A helical surface rich in charged side chains sets a binder the problem of satisfying both acids and bases while reaching the few nonpolar residues between them. The target here is the bacterial large ribosomal subunit protein uL29, and the binder is a nanobody. All structures and binding effects below are computed predictions, and none has been measured.

Target: MKARELQELRQGSSPQDLQEKVQDLKSELFNLRFQLATGQLENPMRIREVKKSIAQIKTILREKELRAFEQ

Starting nanobody: QVQLVESVGGLVQPGDSLRLSCAASGPTDLVKVMAWFRQVPGKEREFVSHITGDNVTDYADSVEGRFTISRDSAKRTVYLQMNTLAPEDTAAYYCAAALKYYLFLDDPSLYDSWGQGTLVTVSS

Computed backbone of the complex, before any changes:
């Protein structure tokens, strides 16, 4: 995801919304992997971008959890 | 069965602004993404912009900086503010809704519901 989009998630998204995005992105990742295996995927970099975005969102979730405990 | 109704478009001059709206009805709490696409006759539908339920936005390169997507959650309405319109922006504009989030939302096949389309004409 772009840096601007990640900042919007940090400021505006609840932990529940972020968890739902992770689950939906995991489904997208599964579909992209299927498309790759069947020769239908034109841009394999999409798989890398989805994986990177899942990791980025999980980091934001962890940041929100840590801030809640420090208060 | 989310239903989408776009506002009336219009005929404008180059450099003008126009605002489109899209009203959603039905089980709208299931909608995760609202988007605008546009289509010139004889071409494929082209992604314009999207907004998620948590207000994350994105834009096609051709409209970024000129167009702004926004929404009013209370009215279940999405807006497209179109500034600095040019003849190349002439198209049928479509509102769309997806029930799942995707990282790559520029593919029309990912959208579950569509509006009827509204014509925007920018005179040359």
């Amino acid at each position: 995801m772009k840096a601007r989009e990640l900042q919007e998630l940090r400021q505006g998204s609840s932990p529940q919304d972020l968890q739902e995005k992770v689950q939906d992105l995991k489904s997208e990742l599964f579909n992209l992997r299927f498309q790759l295996a069947t020769g239908q995927l034109e841009n394999p970099m999409r798989i890398r971008e989805v994986k990177k975005s899942i990791a980025q969102i999980k980091t934001i979730l962890r940041e929100k959890e840590l801030r809640a405990f420090e208060q | 069965q989310v239903q989408l109704v776009e506002s009336v478009g219009g005929l404008v001059q180059p450099g003008d602004s126009l605002r489109l709206s899209c009203a959603a009805s039905g089980p709208t709490d299931l909608v995760k993404v609202m988007a605008w696409f546009r289509q010139v006759p004889g071409k494929e539908r082209e992604f314009v912009s999207h907004i998620t339920g948590d207000n994350v936005t994105d834009y096609a390169d051709s409209v970024e900086g000129r167009f702004t997507i926004s929404r009013d959650s209370a009215k279940r309405t999405v807006y497209l503010q179109m500034n600095t319109l040019a003849p190349e922006d002439t198209a049928a504009y479509y509102c769309a809704a997806a029930l799942k989030y995707y990282l790559f939302l520029d593919d029309p096949s990912l959208y579950d519901s569509w509006g009827q389309g509204t014509l925007v004409t920018v005179s040359s």

Numbering is sequential along each chain. Changed residues belong to the binder, and the partners they touch belong to the target. Each step is compared with the reference, the best design up to that point.

Step 1 puts phenylalanine in place of Tyr102, a CDR3 residue packed against target Glu28. The predicted result is no shift in binding, so the starting design remains the reference. Phenylalanine keeps the contact, suggesting that the hydroxyl adds little in this setting.

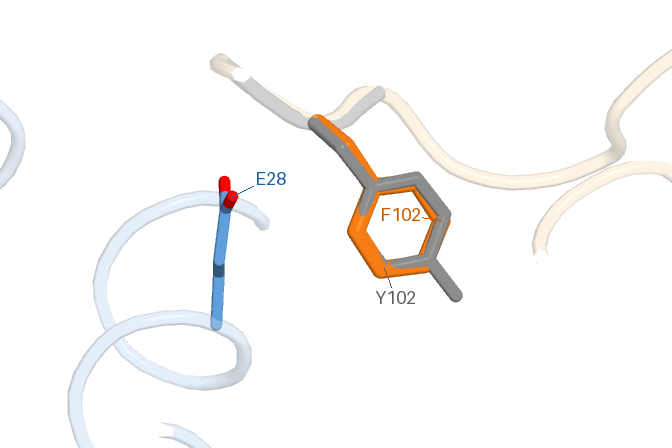
Phenylalanine in place of Tyr102 beside Glu28, with the old side chain gray, the new one orange and target residues blue. In every panel, a dashed line is a polar contact in that particular model; the text counts only contacts that most of the models share.

Step 2 tests glycine in place of Tyr101, which lies against target Lys21, Asp24 and Leu25 and hydrogen-bonds to Asp24 through its backbone. Modelled binding is far weaker than the reference's. No reliable complex emerges; glycine probably both removes packing and loosens CDR3.

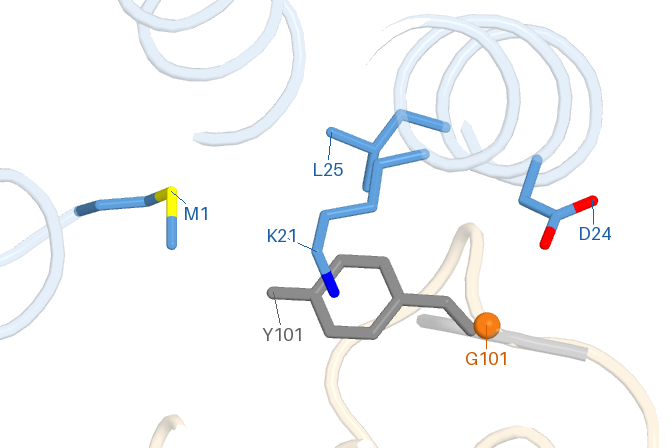
Glycine in place of Tyr101, overlaid on the reference pose near target Lys21, Asp24 and Leu25.

Step 3 has arginine in place of Leu103, which packs against target Glu49, Val50 and Ser53 and makes a backbone hydrogen bond to Glu28. The variant likely loses heavily on binding, and its placement is uncertain. Despite the nearby acids, a long, charged side chain may fit poorly against Val50.

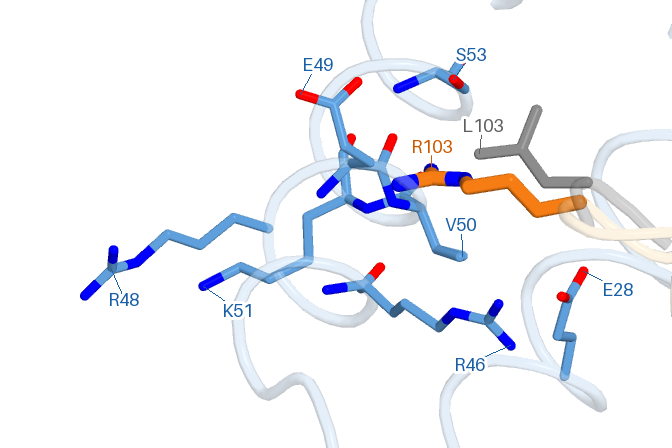
Arginine in place of Leu103, overlaid on the reference pose near target Glu28, Glu49, Val50 and Ser53.

Step 4 introduces asparagine in place of Asp58, a CDR2 residue that forms salt bridges with target Lys2 and Arg4 but sits near the like-charged Glu5. No net effect on binding is predicted, and the reference stands. The amide hydrogen-bonds to Arg4 and Glu5, so relief from repulsion plausibly offsets the lost bridges.

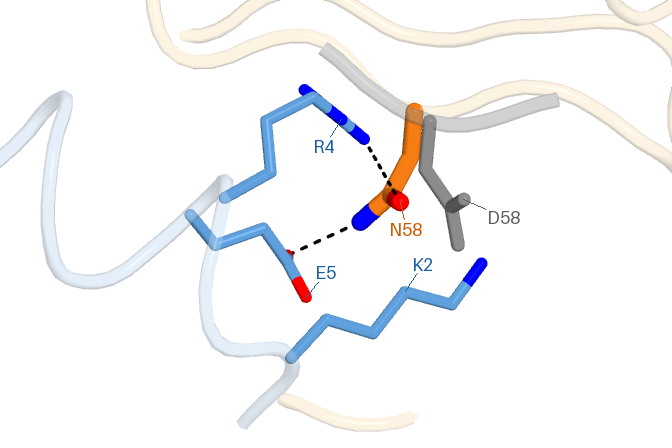
Asparagine in place of Asp58, with target Lys2, Arg4 and Glu5.

Step 5 combines histidine in place of Asp54, tyrosine in place of Val56 and asparagine in place of Tyr102. In CDR2, Asp54 bonds to target Ser13 and pairs with Lys21, close to the acidic Asp17, while Val56 rests on Glu5 and Leu9. The combination is expected to hinder binding severely. Without a dependable structure, no single change can be blamed.

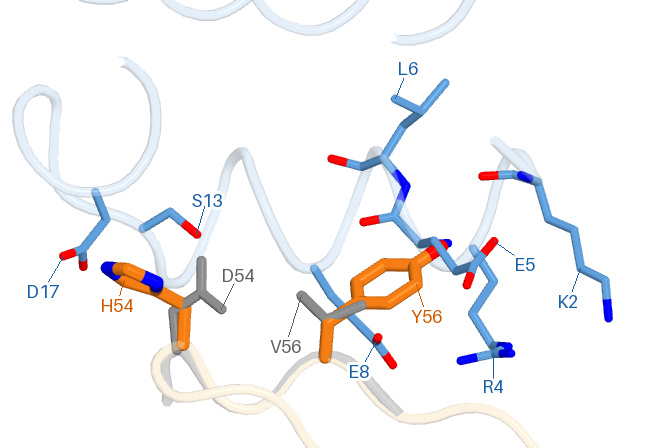
Histidine in place of Asp54 and tyrosine in place of Val56, overlaid on the reference pose near target Glu5, Ser13 and Asp17.

Step 6 brings tryptophan in place of Thr52, lysine in place of Thr57 and alanine in place of Leu103. Thr52 grazes target Lys21, and the Thr57 backbone bonds to Arg4. The prediction is a large decline in binding. Tryptophan packs against Leu9 and Lys21 and the lysine backbone bonds to Glu8, but alanine's packing shrinks to Val50. Binder Asp54 also loses its Lys21 bridge, and binder Phe104 its bond to Glu28, so the cost may be spread over both loops.

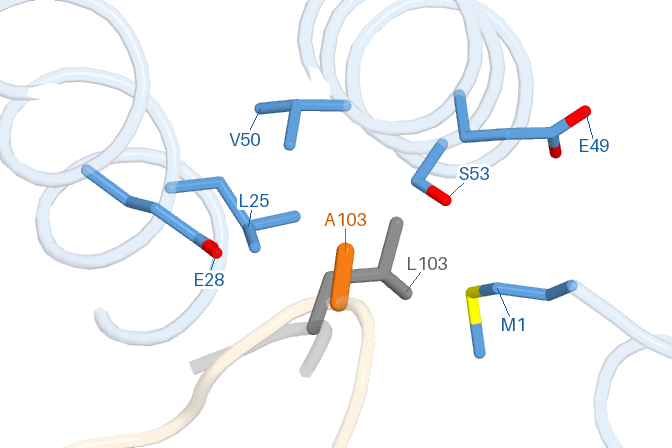
Alanine in place of Leu103, with target Glu28, Glu49, Val50 and Ser53.

Step 7 uses tyrosine in place of Lys32, threonine in place of Asp54 and lysine in place of Asp58. Lys32, in CDR1, pairs with target Asp24, so all three original residues form salt bridges. Computed binding is much weaker, with no convincing docked arrangement. Lost charge pairing is a possible cause, as is a lysine facing target Lys2 and Arg4.

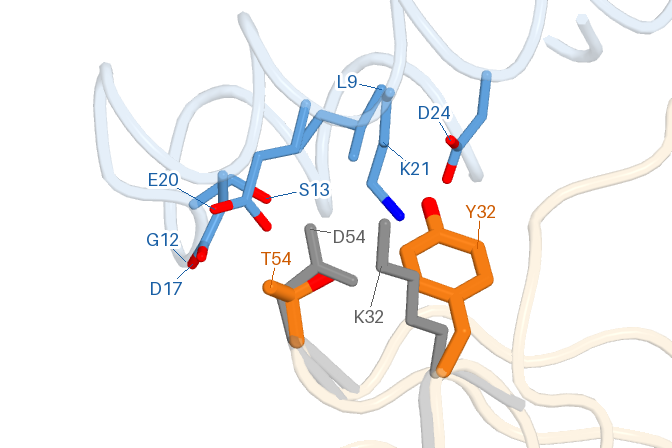
Threonine in place of Asp54 and tyrosine in place of Lys32, overlaid on the reference pose near target Ser13, Lys21 and Asp24.

Step 8 takes tryptophan in place of Lys32, threonine in place of Asp54 and histidine in place of Tyr102, altering partners of target Asp24, Lys21 and Glu28. This variant likely falls far behind on binding and cannot be placed reliably. It gives up two of the same salt bridges as step 7, which may explain the shared result.

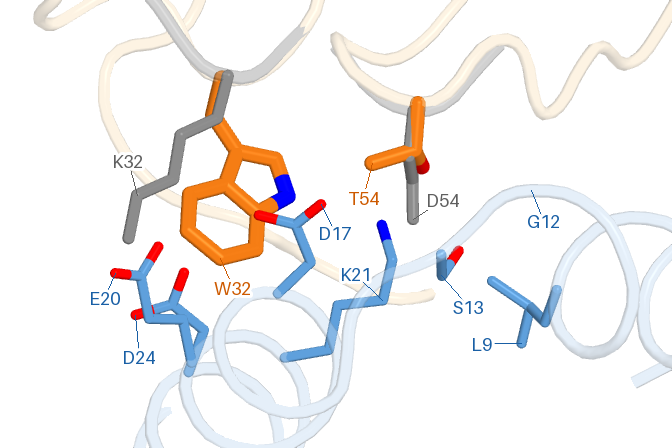
Threonine in place of Asp54 and tryptophan in place of Lys32, overlaid on the reference pose near target Glu20, Lys21 and Asp24.

Step 9 puts glycine in place of Phe104, which covers target Arg46, Glu49 and Val50 and bonds to Glu28 through its backbone. Impaired binding is predicted. Glycine only brushes Arg46, and new CDR2 contacts with Lys2 and Glu5 apparently cannot make up for the missing ring and bond.

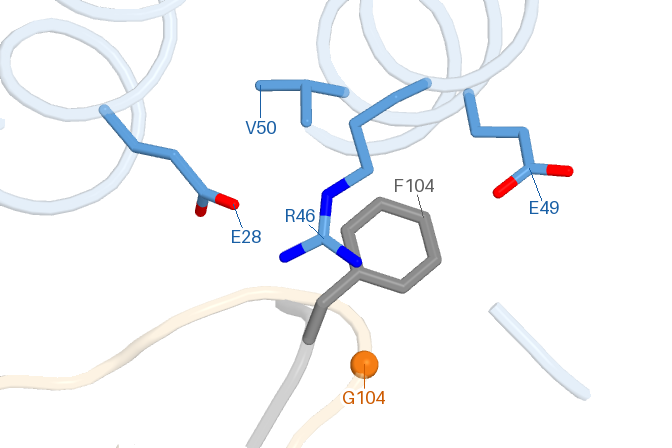
Glycine in place of Phe104, with target Glu28, Arg46, Glu49 and Val50.

Step 10 joins asparagine in place of Asp54, glycine in place of Asn55 and isoleucine in place of Leu103. Asn55 has only a marginal contact with target Glu8, while the other two engage Lys21 and the Val50 patch. The set is expected to hinder binding greatly. No trustworthy complex is available to show why.

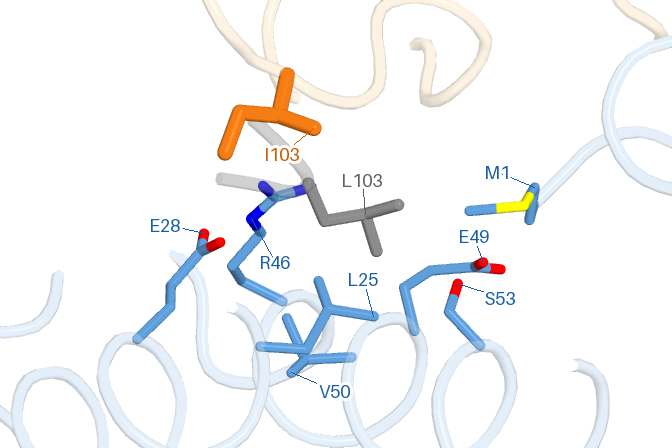
Isoleucine in place of Leu103, with target Leu25, Glu49, Val50 and Ser53.

Step 11 tests proline in place of Asp54, the partner of target Ser13 and Lys21. Predicted binding improves, and this variant becomes the reference. Proline packs against Leu9 and Gly12, and the backbone of binder Gly53 now bonds to Lys21, although binder Asp58 loses its bridge to Arg4. Nonpolar contact and the removal of an acid near Asp17 may outweigh the lost pairings.

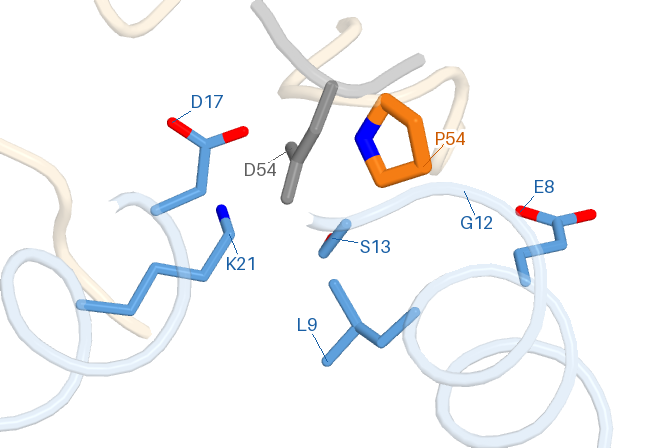
Proline in place of Asp54, with target Leu9, Gly12, Ser13, Asp17 and Lys21.

Step 12 has valine in place of Leu103, which now touches target Met1 as well as Glu49, Val50 and Ser53. Modelled binding is weaker than the reference's. Valine keeps the backbone bond to Glu28 and packs against Leu25 and Val50, but misses the other three partners. Leucine's length and shape therefore seem to matter alongside its hydrophobicity.

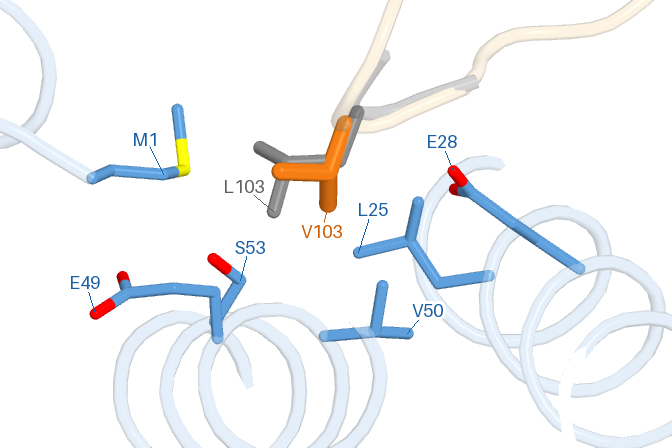
Valine in place of Leu103, with target Met1, Leu25, Glu49, Val50 and Ser53.

Step 13 combines leucine in place of Val56, tyrosine in place of Thr57 and arginine in place of Lys100. The originals contact target Glu5 and Leu9, Arg4, and Asp24, respectively. The variant likely wins on binding and becomes the reference. Leucine extends its packing to Glu8, tyrosine lies against Arg4, and binder Asn55 gains bonds to both, while arginine hardly reaches Asp24. Fuller coverage of the target's N-terminal helix is a plausible reason, though no change is isolated.

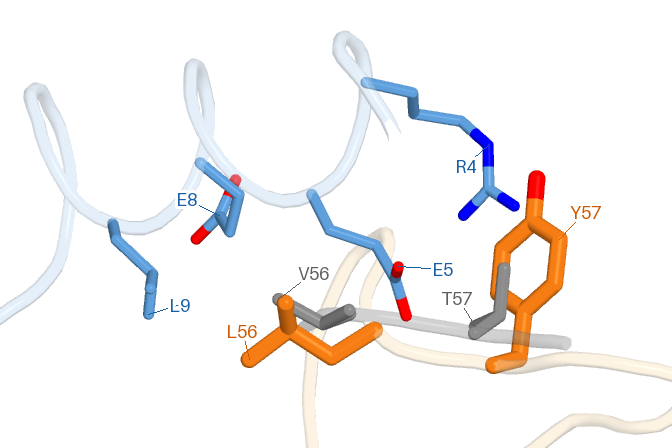
Leucine in place of Val56 and tyrosine in place of Thr57, with target Arg4, Glu5, Glu8 and Leu9.

Step 14 introduces proline in place of Leu30, aspartate in place of Pro54 and asparagine in place of Tyr101. Leu30, in CDR1, has no stable contact, Pro54 by now only skims target Glu8, and Tyr101 spans Lys21, Asp24 and Leu25. Enhanced binding is predicted, and all three changes are carried forward. Aspartate packs against Leu9 and pairs with Lys21, while asparagine hydrogen-bonds to Lys21 and retains the backbone bond to Asp24. Pro30 stays clear of the target, but binder Tyr102 gains bonds to Ser27 and Asn31. This polar network may outweigh the bonds lost by binder Asn55 and Asp58.

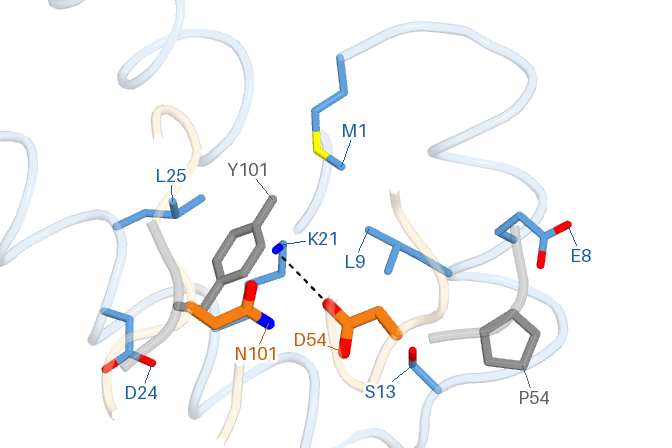
Asparagine in place of Tyr101 and aspartate in place of Pro54, with target Leu9, Lys21, Asp24 and Leu25.

Step 15 uses glutamate in place of Tyr57, valine in place of Leu99 and phenylalanine in place of Tyr102. The tyrosines bond to target Arg4 and to Ser27 and Asn31, respectively, and Leu99 lightly touches Asp24. These changes are expected to hinder binding sharply, and the complex is poorly defined. The Tyr102 hydroxyl, dispensable in step 1, may matter now, but the other changes could equally be responsible.

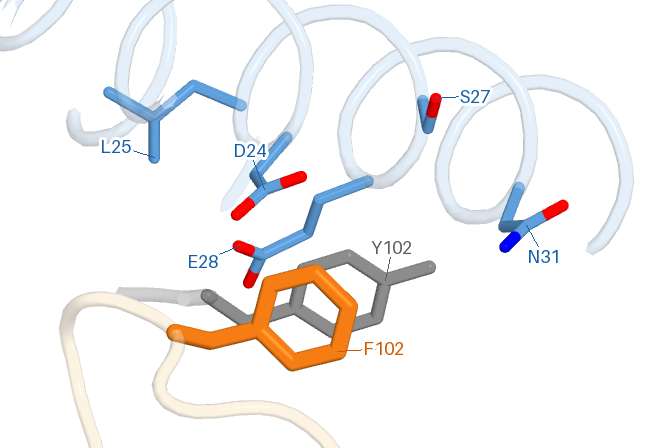
Phenylalanine in place of Tyr102, with target Asp24, Ser27, Glu28 and Asn31.

Step 16 brings valine in place of Leu56, tryptophan in place of Asn101 and glycine in place of Asp106. Leu56 covers target Glu5, Glu8 and Leu9, Asn101 bonds to Lys21 and Asp24, and Asp106, in CDR3, pairs with Arg46. Predicted binding declines steeply. Valine no longer reaches Glu8, tryptophan packs against Lys21 without bonding to it, and the Arg46 bridge disappears. Binder Tyr102 also loses its Ser27 and Asn31 bonds, so several losses probably add up.

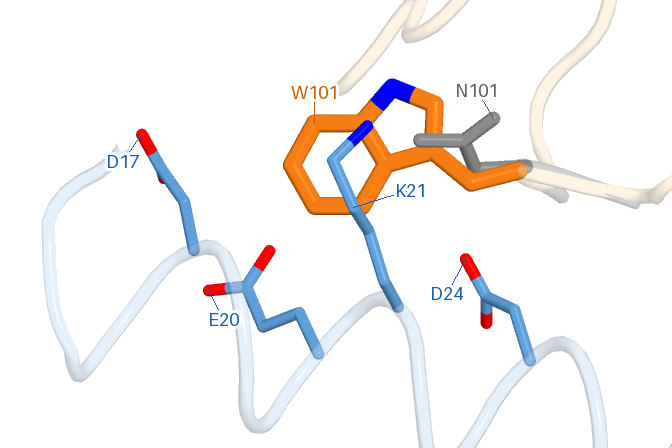
Tryptophan in place of Asn101, with target Asp17, Glu20, Lys21 and Asp24.

The best design is that of step 14, which has a confidently modelled interface and is predicted to bind far better than the start. It carries Pro30, Leu56, Tyr57, Arg100 and Asn101, with Asp54 restored.

Final nanobody: QVQLVESVGGLVQPGDSLRLSCAASGPTDPVKVMAWFRQVPGKEREFVSHITGDNLYDYADSVEGRFTISRDSAKRTVYLQMNTLAPEDTAAYYCAAALRNYLFLDDPSLYDSWGQGTLVTVSS

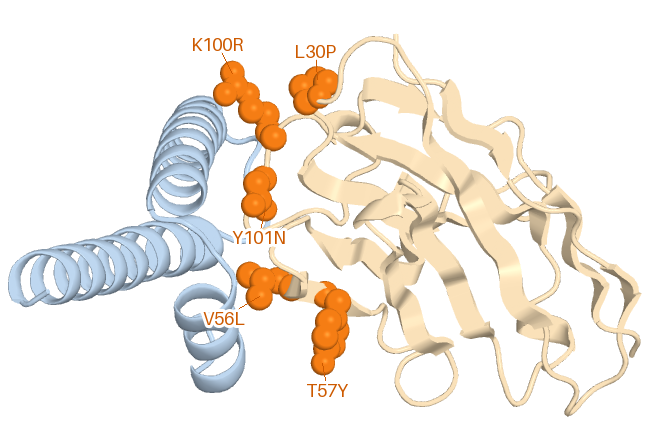
The final complex, with the target pale blue, the binder pale orange and side chains that differ from the start as orange spheres.

The predictions favor Leu103 and Phe104 over the target's Glu49 and Val50, with backbone bonds to Glu28. They also favor, as a group, leucine at binder position 56 against Leu9 and tyrosine at 57 against Arg4. Around this packing, the best model matches charges and polar groups: binder Lys32 and Arg100 meet target Asp24, Asp54 and Asn101 meet Lys21, Tyr102 meets Ser27 and Asn31, and Asp106 meets Arg46. Position 54 depends on context, accepting proline or aspartate, and position 58 tolerates asparagine in the starting design. The predictions argue against glycine at 101 or 104, shorter or charged side chains at 103, and removing several salt bridges at once.